# Nanobody replacements against ribosomal silencing factor RsfS

The target is ribosomal silencing factor RsfS from Chloroflexota.

Target sequence: MLIIVVLKINNHLIDQIIEIAESKQASDLILLDVSPDCDFADLFIIMSAETKRQIKSILDDIMIELKKNGLDKRRVDGDNTLEWVVIDYGDLIVHIFDEKNREKYSIENVWGKSKEIVRIQ

Starting nanobody, numbered sequentially along its chain: QVQLQESGGGLVQAGGSLRLSCAVSGILVSRSLVYWYRQAPGKQRELVAIIYGNGGTTYADSAKGRFTISRDNTKNTVYLQMDNLKPEDTAVYYCNAKQKYDDYWGQGTQVTVSS

Backbone model:
């Protein structure tokens, strides 16, 4: 029986994502509890990066590290352009924006009942 | 039991407009994450727009200023209004709805923009 299929996001894996992002100089990182507002996820992690190489590096290291801990992504979108990348882990959605798209959309501001858990500049 | 049906595609001249619809049954669009994607021949599928359960929206660069995602909760339908269409917008357009570990896809609708 492959138990890994039922492994869910947890605080350890969230901490690892944040550590990866910080080590690769991601900016304006927000961990947001969206569970009051929706049925599609519990958590968002939203961050910005300056270059396509930086975005690719963050994306790859997140996927590698979480897979080592038994959690594979369900879907990745935007990895062909590296301007806005979305990684779907079921309960958690990770958003990696370039700086122009982060500022224009301000995705974190559209969640009225959501609770900001972490903010790192 | 969850079904997504796209409609509204067709042939249109450059500079024209189309409105795509994604009619959804089996889940509520007001609590779902709904995407529009497109895929042109020989290219990878690309994200166009997202509408979140709370009504928030996000757009890919290729869609900004020309496309608008919206929804009608009473009809349980998500729309993509496409204005100022260009030949490079030619693609099959798909809607997708996500609920944590489940993804539901429509069959797609063809959009063809002639010069």
């Amino acid at each position: 029986m492959l138990i890994i299929v039922v492994l869910k996001i947890n605080n350890h894996l969230i901490d690892q994502i944040i550590e990866i992002a910080e080590s690769k100089q991601a900016s304006d990182l927000i961990l947001l509890d969206v569970s009051p507002d929706c049925d599609f996820a519990d958590l968002f992690i939203i961050m910005s990066a300056e270059t396509k190489r930086q975005i690719k590096s963050i994306l790859d290291d997140i996927m590698i590290e979480l897979k080592k801990n038994g959690l594979d992504k369900r879907r990745v979108d935007g990895d062909n352009t590296l301007e806005w990348v979305v990684i779907d882990y079921g309960d958690l959605i990770v958003h990696i924006f370039d700086e122009k798209n982060r500022e224009k959309y301000s995705i974190e501001n559209v969640w009225g009942k959501s609770k900001e858990i972490v903010r790192i500049q | 039991q969850v079904q997504l049906q796209e409609s509204g595609g067709g042939l249109v001249q450059a500079g024209g407009s189309l409105r795509l619809s994604c009619a959804v049954s089996g889940i509520l669009v007001s609590r779902s994450l709904v995407y529009w994607y497109r895929q042109a021949p020989g290219k990878q599928r690309e994200l166009v727009a997202i509408i979140y359960g709370n009504g928030g929206t996000t757009y890919a660069d290729s869609a900004k200023g020309r496309f608008t995602i919206s929804r009608d909760n009473t009809k349980n339908t998500v729309y993509l209004q496409m204005d100022n269409l260009k030949p490079e917008d030619t693609a099959v357009y798909y809607c997708n709805a996500k609920q944590k570990y489940d993804d539901y896809w429509g069959q797609g609708t063809q959009v063809t923009v002639s010069s």

All structures and binding effects here come from computed models of the complex, not from measurements.

## Step 1: Thr58 to Lys

How would Thr58 to Lys, in CDR2, change the binder's engagement with the target?

Prediction: It strengthens engagement. Threonine rests against target Trp84, Phe97 and Tyr105. With lysine the binder shifts position, and the longer side chain lies along target Asp77 and Trp84, hydrogen bonding to the Trp84 backbone. That reach probably helps, though the shift alters other contacts too. Lys58 enters the working design.

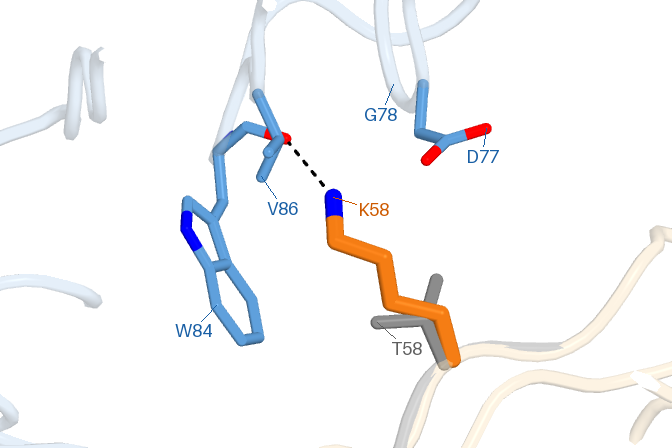
Thr58 to Lys near target Asp77 and Trp84 (blue), with the old binder laid onto the new pose, the old side chain gray and the new one orange. These views use one predicted model apiece and draw its polar contacts as dashes; the text goes by what most predictions agree on, which may be fewer bonds.

## Step 2: Tyr52 to Asn

Does Tyr52 to Asn, in CDR2, sacrifice binding strength?

Prediction: Yes, a great deal. The tyrosine ring sits against target Trp84 and Val86, a nonpolar patch that small, polar asparagine probably cannot cover. The variant has no reliable modelled position on the target, and Tyr52 stays.

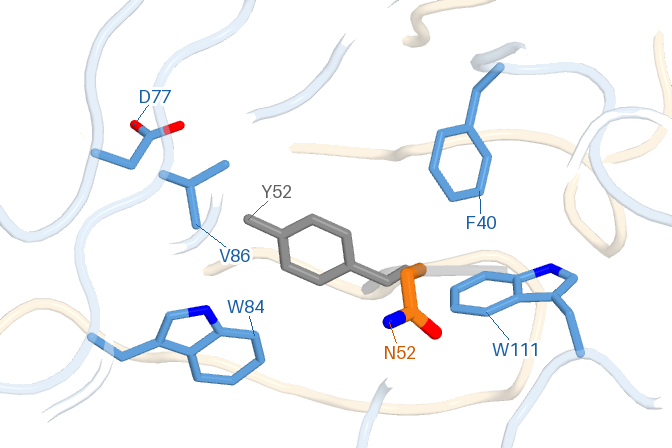
Tyr52 to Asn, with target Asp77, Trp84 and Val86.

## Step 3: Lys100 to Tyr

Would dropping Lys100 to Tyr, in CDR3, from the panel mean missing a better binder?

Prediction: No, binding declines sharply. Lysine forms a salt bridge with target Asp42, touches Ala41 and Asp91, and bonds backbone to backbone with Phe40. The tyrosine variant cannot be placed with confidence. This acidic surface seems to favor a flexible positive side chain, and Lys100 is kept.

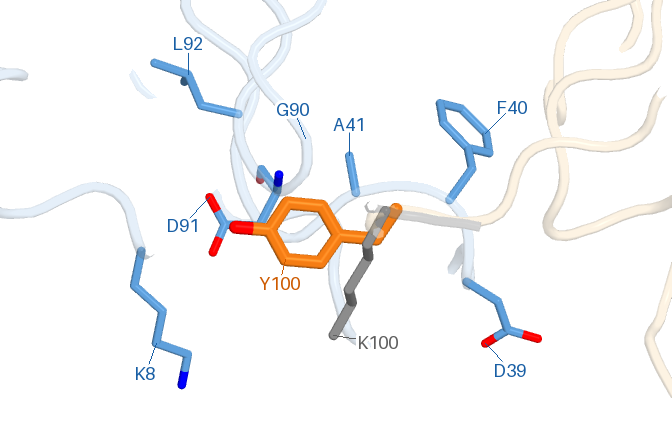
Lys100 to Tyr, laid onto the earlier design's pose, near target Phe40, Ala41 and Asp91.

## Step 4: Gln99 to Gly

Would you expect Gln99 to Gly, in CDR3, to destabilise the complex?

Prediction: No, the complex is likely stabilised. Glutamine only grazes target Asp39 and Phe40, whereas glycine makes a backbone hydrogen bond to target Arg74. Binder Lys100 gains packing with target Asp39 and Phe40, while binder Arg31 loses contacts. Glycine's flexibility may let the loop settle, and it is carried forward.

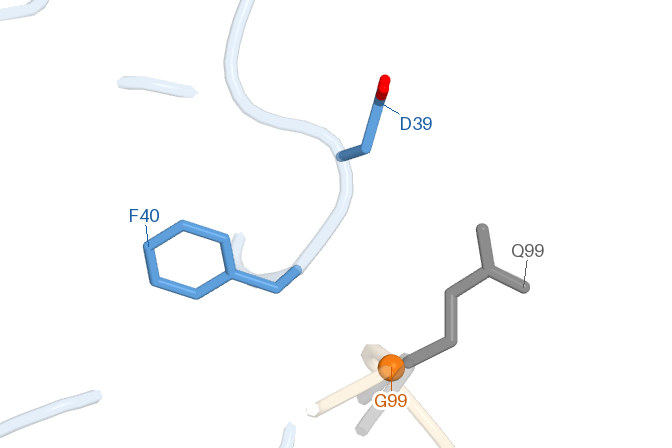
Gln99 to Gly, beside target Asp39 and Phe40.

## Step 5: Ile50 to Glu

How would Ile50 to Glu, in CDR2, affect engagement?

Prediction: It weakens engagement greatly. Isoleucine lies against target Asp77, so glutamate would bring two negative charges together. Repulsion is a plausible cause, though no dependable model of the complex emerges to show it. Ile50 remains.

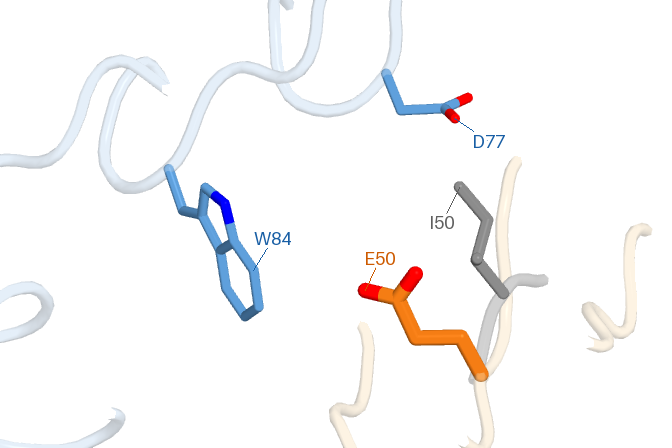
Ile50 to Glu, near target Asp77 and Trp84.

## Step 6: Tyr35 to Met

Does Tyr35 to Met, in CDR1, cost binding strength?

Prediction: Yes, strength falls. Tyrosine both touches and hydrogen bonds to target Arg75, while methionine keeps only the packing. Binder Tyr37 and Asn96 also lose their bonds to that arginine, suggesting that the hydroxyl supports a small polar network. The working design keeps Tyr35.

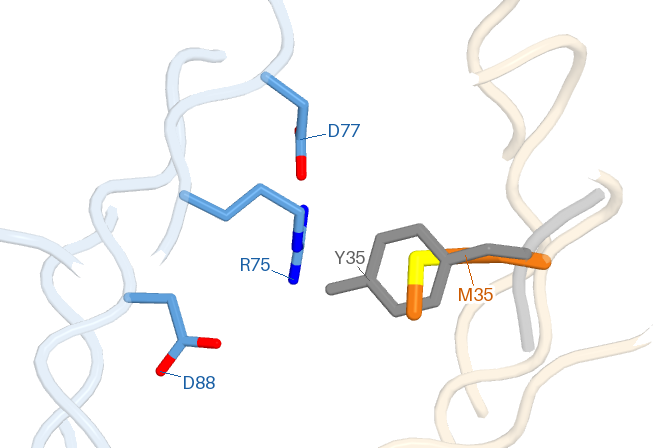
Tyr35 to Met, with target Arg75, Asp77 and Asp88.

## Step 7: Leu33 to Gln

Would leaving out Leu33 to Gln, in CDR1, mean overlooking a better binder?

Prediction: Yes, it binds better. Both side chains rest on target Phe40. Binder Tyr35 gains a hydrogen bond to target Asp77, while binder Lys58 loses a salt bridge to it and binder Tyr59 loses a bond to target Asn80. These exchanges do not clearly explain the gain. Gln33 joins the working design.

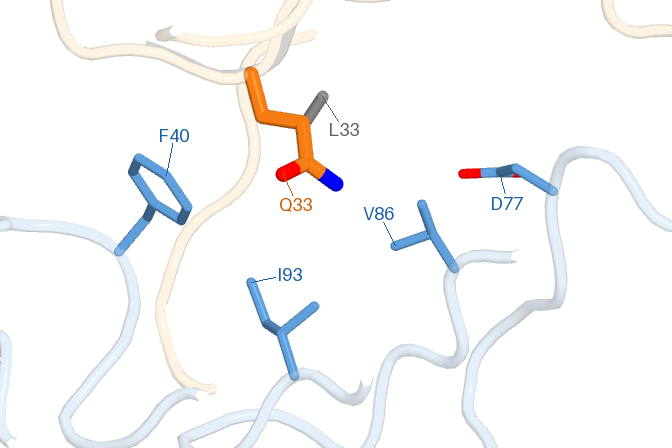
Leu33 to Gln, near target Phe40 and Asp77.

## Step 8: Asn54 to Trp

Would you expect Asn54 to Trp, in CDR2, to make the complex less stable?

Prediction: No, stability likely stays about the same. Asparagine touches target Tyr105 and Ile107, and tryptophan extends this to Phe44, Trp84, His95, Val110 and Trp111. Lost polar contacts, including binder Tyr52's bond to target Asp77, may cancel the extra packing. Asn54 stays.

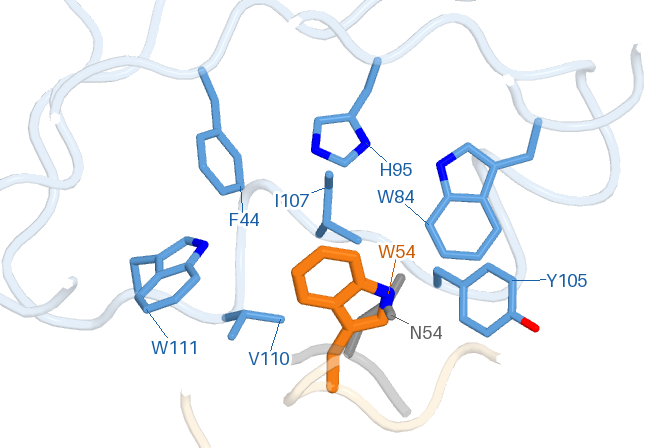
Asn54 to Trp, among target Phe44, Tyr105, Ile107 and Trp111.

## Step 9: Tyr52 to Asn

How would Tyr52 to Asn change engagement in the current working design?

Prediction: It weakens engagement severely. Tyrosine now hydrogen bonds to target Asp77 as well as covering Trp84 and Val86. Asparagine, apparently too short, reaches only Trp84, and binder Tyr35 loses its bonds to target Arg75 and Asp77. Tyr52 is retained.

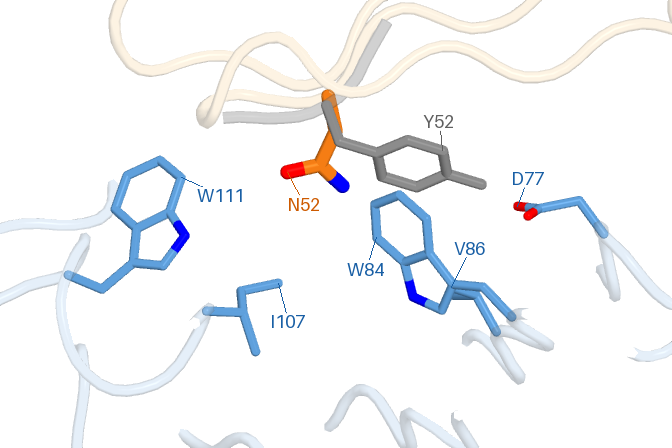
Tyr52 to Asn, beside target Asp77, Trp84 and Val86.

## Step 10: Gly56 to Ser

Does Gly56 to Ser, in CDR2, give up binding strength?

Prediction: Yes, by a wide margin. Glycine only brushes target Trp84 and Tyr105, and serine presses against both. Binder Tyr35 and Tyr52 lose their hydrogen bonds to target Asp77, so even this small side chain may nudge the loop out of place. Gly56 remains.

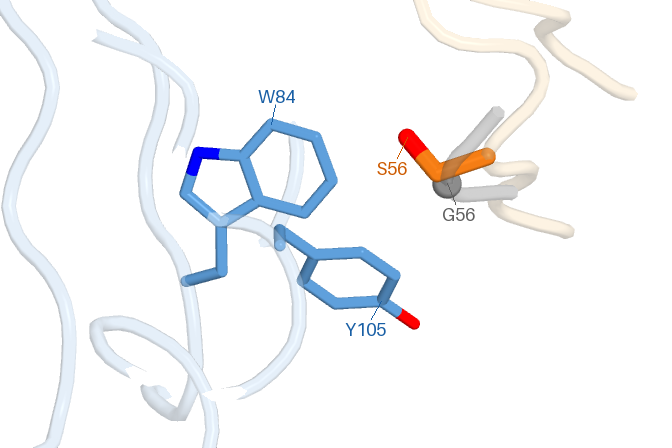
Gly56 to Ser, next to target Trp84 and Tyr105.

## Step 11: Thr57 to Ile

Would skipping Thr57 to Ile, in CDR2, mean missing a better binder?

Prediction: No, it binds about the same. Either residue has only marginal contact with target Trp84 and Tyr105, so the added hydrophobic surface presumably finds no partner. Thr57 is kept.

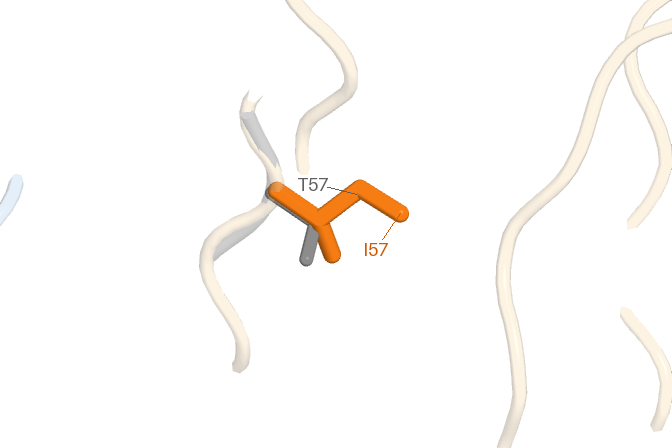
Thr57 to Ile, with no target residue close enough to draw.

## Step 12: Lys58 to Met

Would you expect Lys58 to Met, in CDR2, to destabilise the complex?

Prediction: No, it likely becomes more stable. Methionine keeps lysine's packing with target Asp77, Gly78 and Trp84, without the hydrogen bond to the Trp84 backbone. Binder Tyr35 and Tyr52 also close in on target Asp77. Together with step 1, this suggests that length matters here more than charge. Met58 is carried forward.

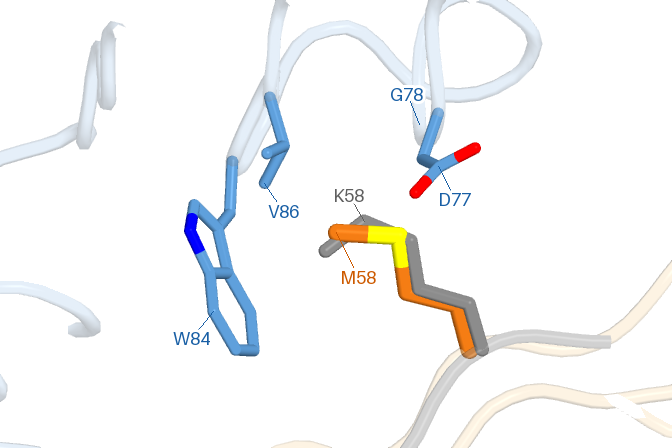
Lys58 to Met, with target Asp77, Gly78 and Trp84.

## Step 13: Asp102 to Glu

What would Asp102 to Glu, in CDR3, do to engagement?

Prediction: It leaves engagement essentially unchanged. Both acids sit at the edge of contact with target Arg74, and the extra length adds no interaction. Asp102 stays.

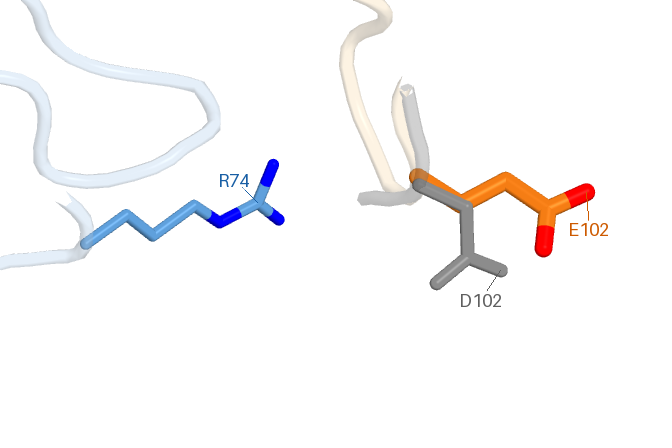
Asp102 to Glu, near target Arg74.

## Step 14: Tyr52 to Asn

With Met58 in place, does Tyr52 to Asn sacrifice binding strength?

Prediction: Yes, heavily. The hydrogen bond to target Asp77 and the packing with Asp77 and Val86 disappear, leaving only Trp84. New contacts from binder Arg31 to target Asp37 and Asp39 do not appear to compensate for the missing ring and hydroxyl. Tyr52 remains.

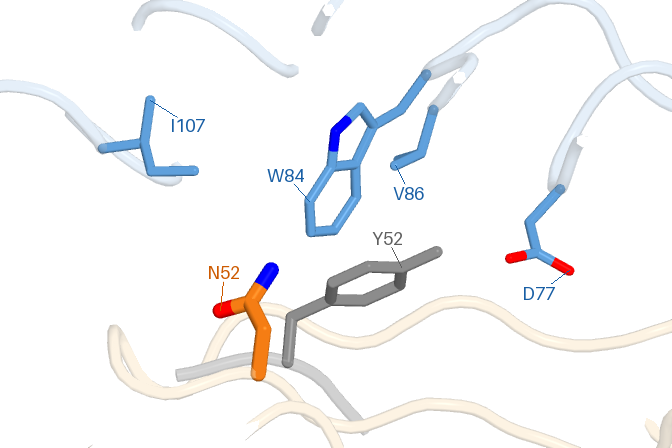
Tyr52 to Asn, shown with target Asp77, Trp84 and Val86.

## Step 15: Gly53 to Glu

Would dropping Gly53 to Glu, in CDR2, mean passing over a better binder?

Prediction: Yes, it binds better. Glycine scarcely reaches target Val110. Glutamate lies against target Ile107, Val110 and Trp111 and hydrogen bonds to Trp111, although binder Asn96 loses its bond to target Arg75. A carbon stem with a polar tip seems to suit this patch. Glu53 enters the working design.

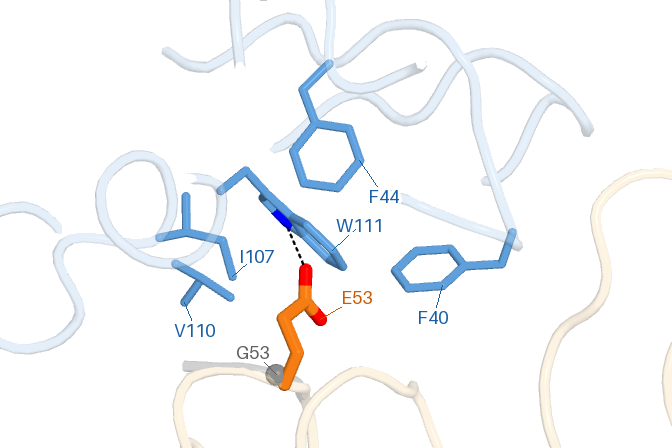
Gly53 to Glu, beside target Ile107, Val110 and Trp111.

## Step 16: Ser32 to Lys

Would you expect Ser32 to Lys, in CDR1, to unsettle the complex?

Prediction: Yes, it is likely much less stable. Serine only skims target Phe40, and lysine adds a salt bridge to target Asp39. However, binder Lys100 loses packing with target Asp42 and Asp91, and binder Asn54 loses its bond to the backbone of target Tyr105. The new ion pair may come at the expense of the wider fit. Ser32 is kept.

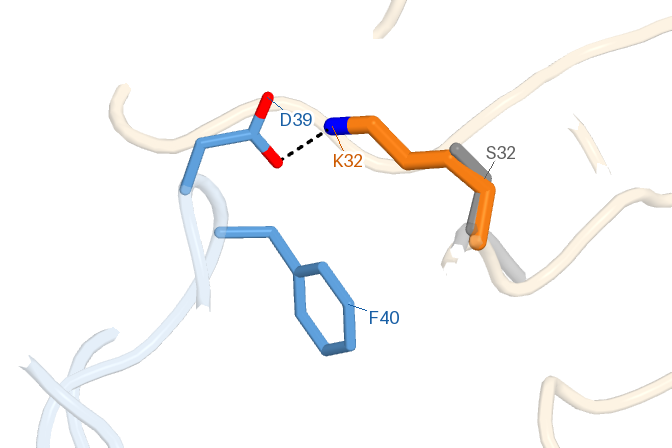
Ser32 to Lys, near target Asp39 and Phe40.

## Step 17: Asp103 to Leu

How would Asp103 to Leu, in CDR3, alter engagement?

Prediction: It weakens engagement drastically. Aspartate forms salt bridges with target Arg74 and Arg75, whereas uncharged leucine hardly meets Arg75. Binder Glu53 also loses its contacts with target Ile107, Val110 and Trp111, so the charge pairing may steady the whole binder. Asp103 stays.

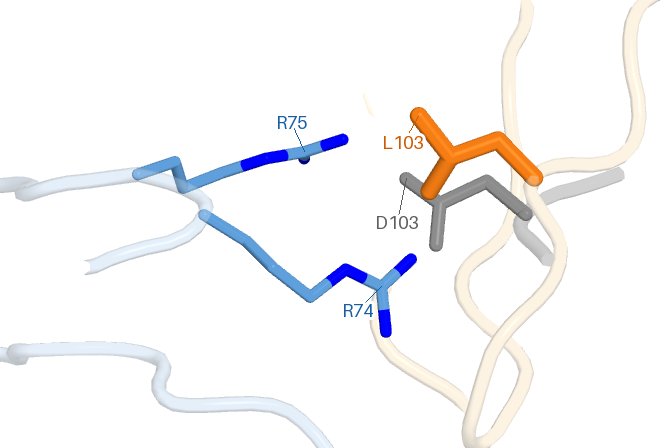
Asp103 to Leu, with target Arg74 and Arg75.

## Step 18: Asp102 to Gly

Does Asp102 to Gly, in CDR3, sacrifice binding strength?

Prediction: Yes, a large amount. Aspartate has only slight contact with target Arg74, yet the glycine variant finds no reliable position. The contacts do not explain this. Since glutamate is tolerated, lost charge or a looser loop could be responsible. Asp102 is retained.

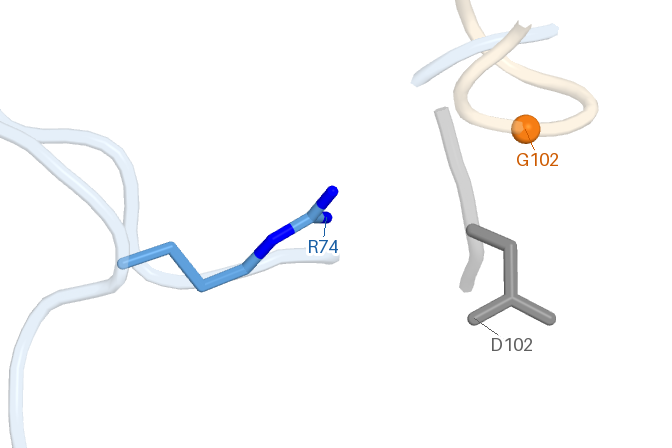
Asp102 to Gly, laid onto the earlier design's pose, near target Arg74.

## Step 19: Tyr101 to Phe

Would omitting Tyr101 to Phe, in CDR3, mean missing a better binder?

Prediction: No, it binds about as well. Tyrosine makes little contact with target Arg74, and phenylalanine bonds to it through the backbone. The hydroxyl seems dispensable, and the working design keeps Tyr101.

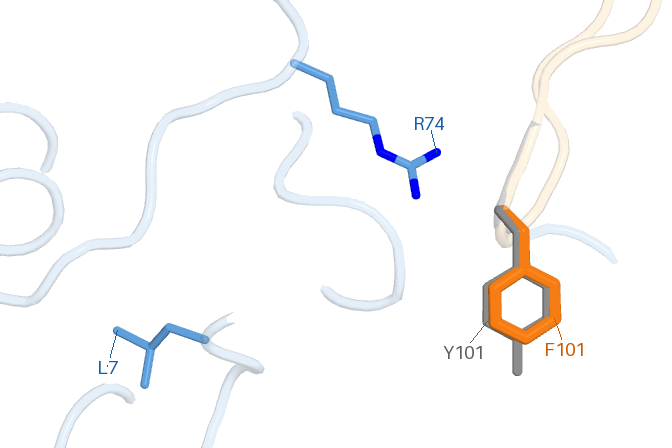
Tyr101 to Phe, near target Leu7 and Arg74.

## The resulting design

The best design carries Leu33 to Gln, Gly53 to Glu, Thr58 to Met and Gln99 to Gly. It is predicted to bind far better than the starting nanobody, with a confidently modelled interface.

Final sequence: QVQLQESGGGLVQAGGSLRLSCAVSGILVSRSQVYWYRQAPGKQRELVAIIYENGGTMYADSAKGRFTISRDNTKNTVYLQMDNLKPEDTAVYYCNAKGKYDDYWGQGTQVTVSS

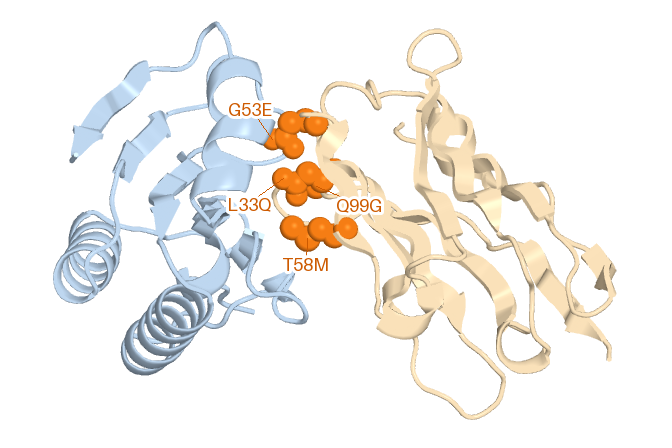
The whole final complex, with the target pale blue, the binder pale orange and the side chains that differ from the start as orange spheres.

## What this target wants from a binder

Around target Asp77, Trp84 and Val86, the predictions favor an aromatic hydrogen bond donor at binder position 52, uncharged isoleucine at 50 and a long side chain at 58, with methionine the best tried. Binder Tyr35 links target Asp77 to Arg75, Gln33 rests on target Phe40, and Glu53 combines packing with a hydrogen bond at target Trp111.

In CDR3, they favor complementary charges: binder Asp103 facing target Arg74 and Arg75, and binder Lys100 facing target Asp42. Binder Lys98, never varied, pairs with target Asp88. Glycine suits binder position 99, and either acid serves at 102.

On the binder, the predictions argue against shrinking Tyr52, putting an acid at 50, removing the charges at 100, 102 or 103, and swapping Tyr35 for methionine. They also disfavor serine at 56 and lysine at 32, where added contacts come with losses elsewhere.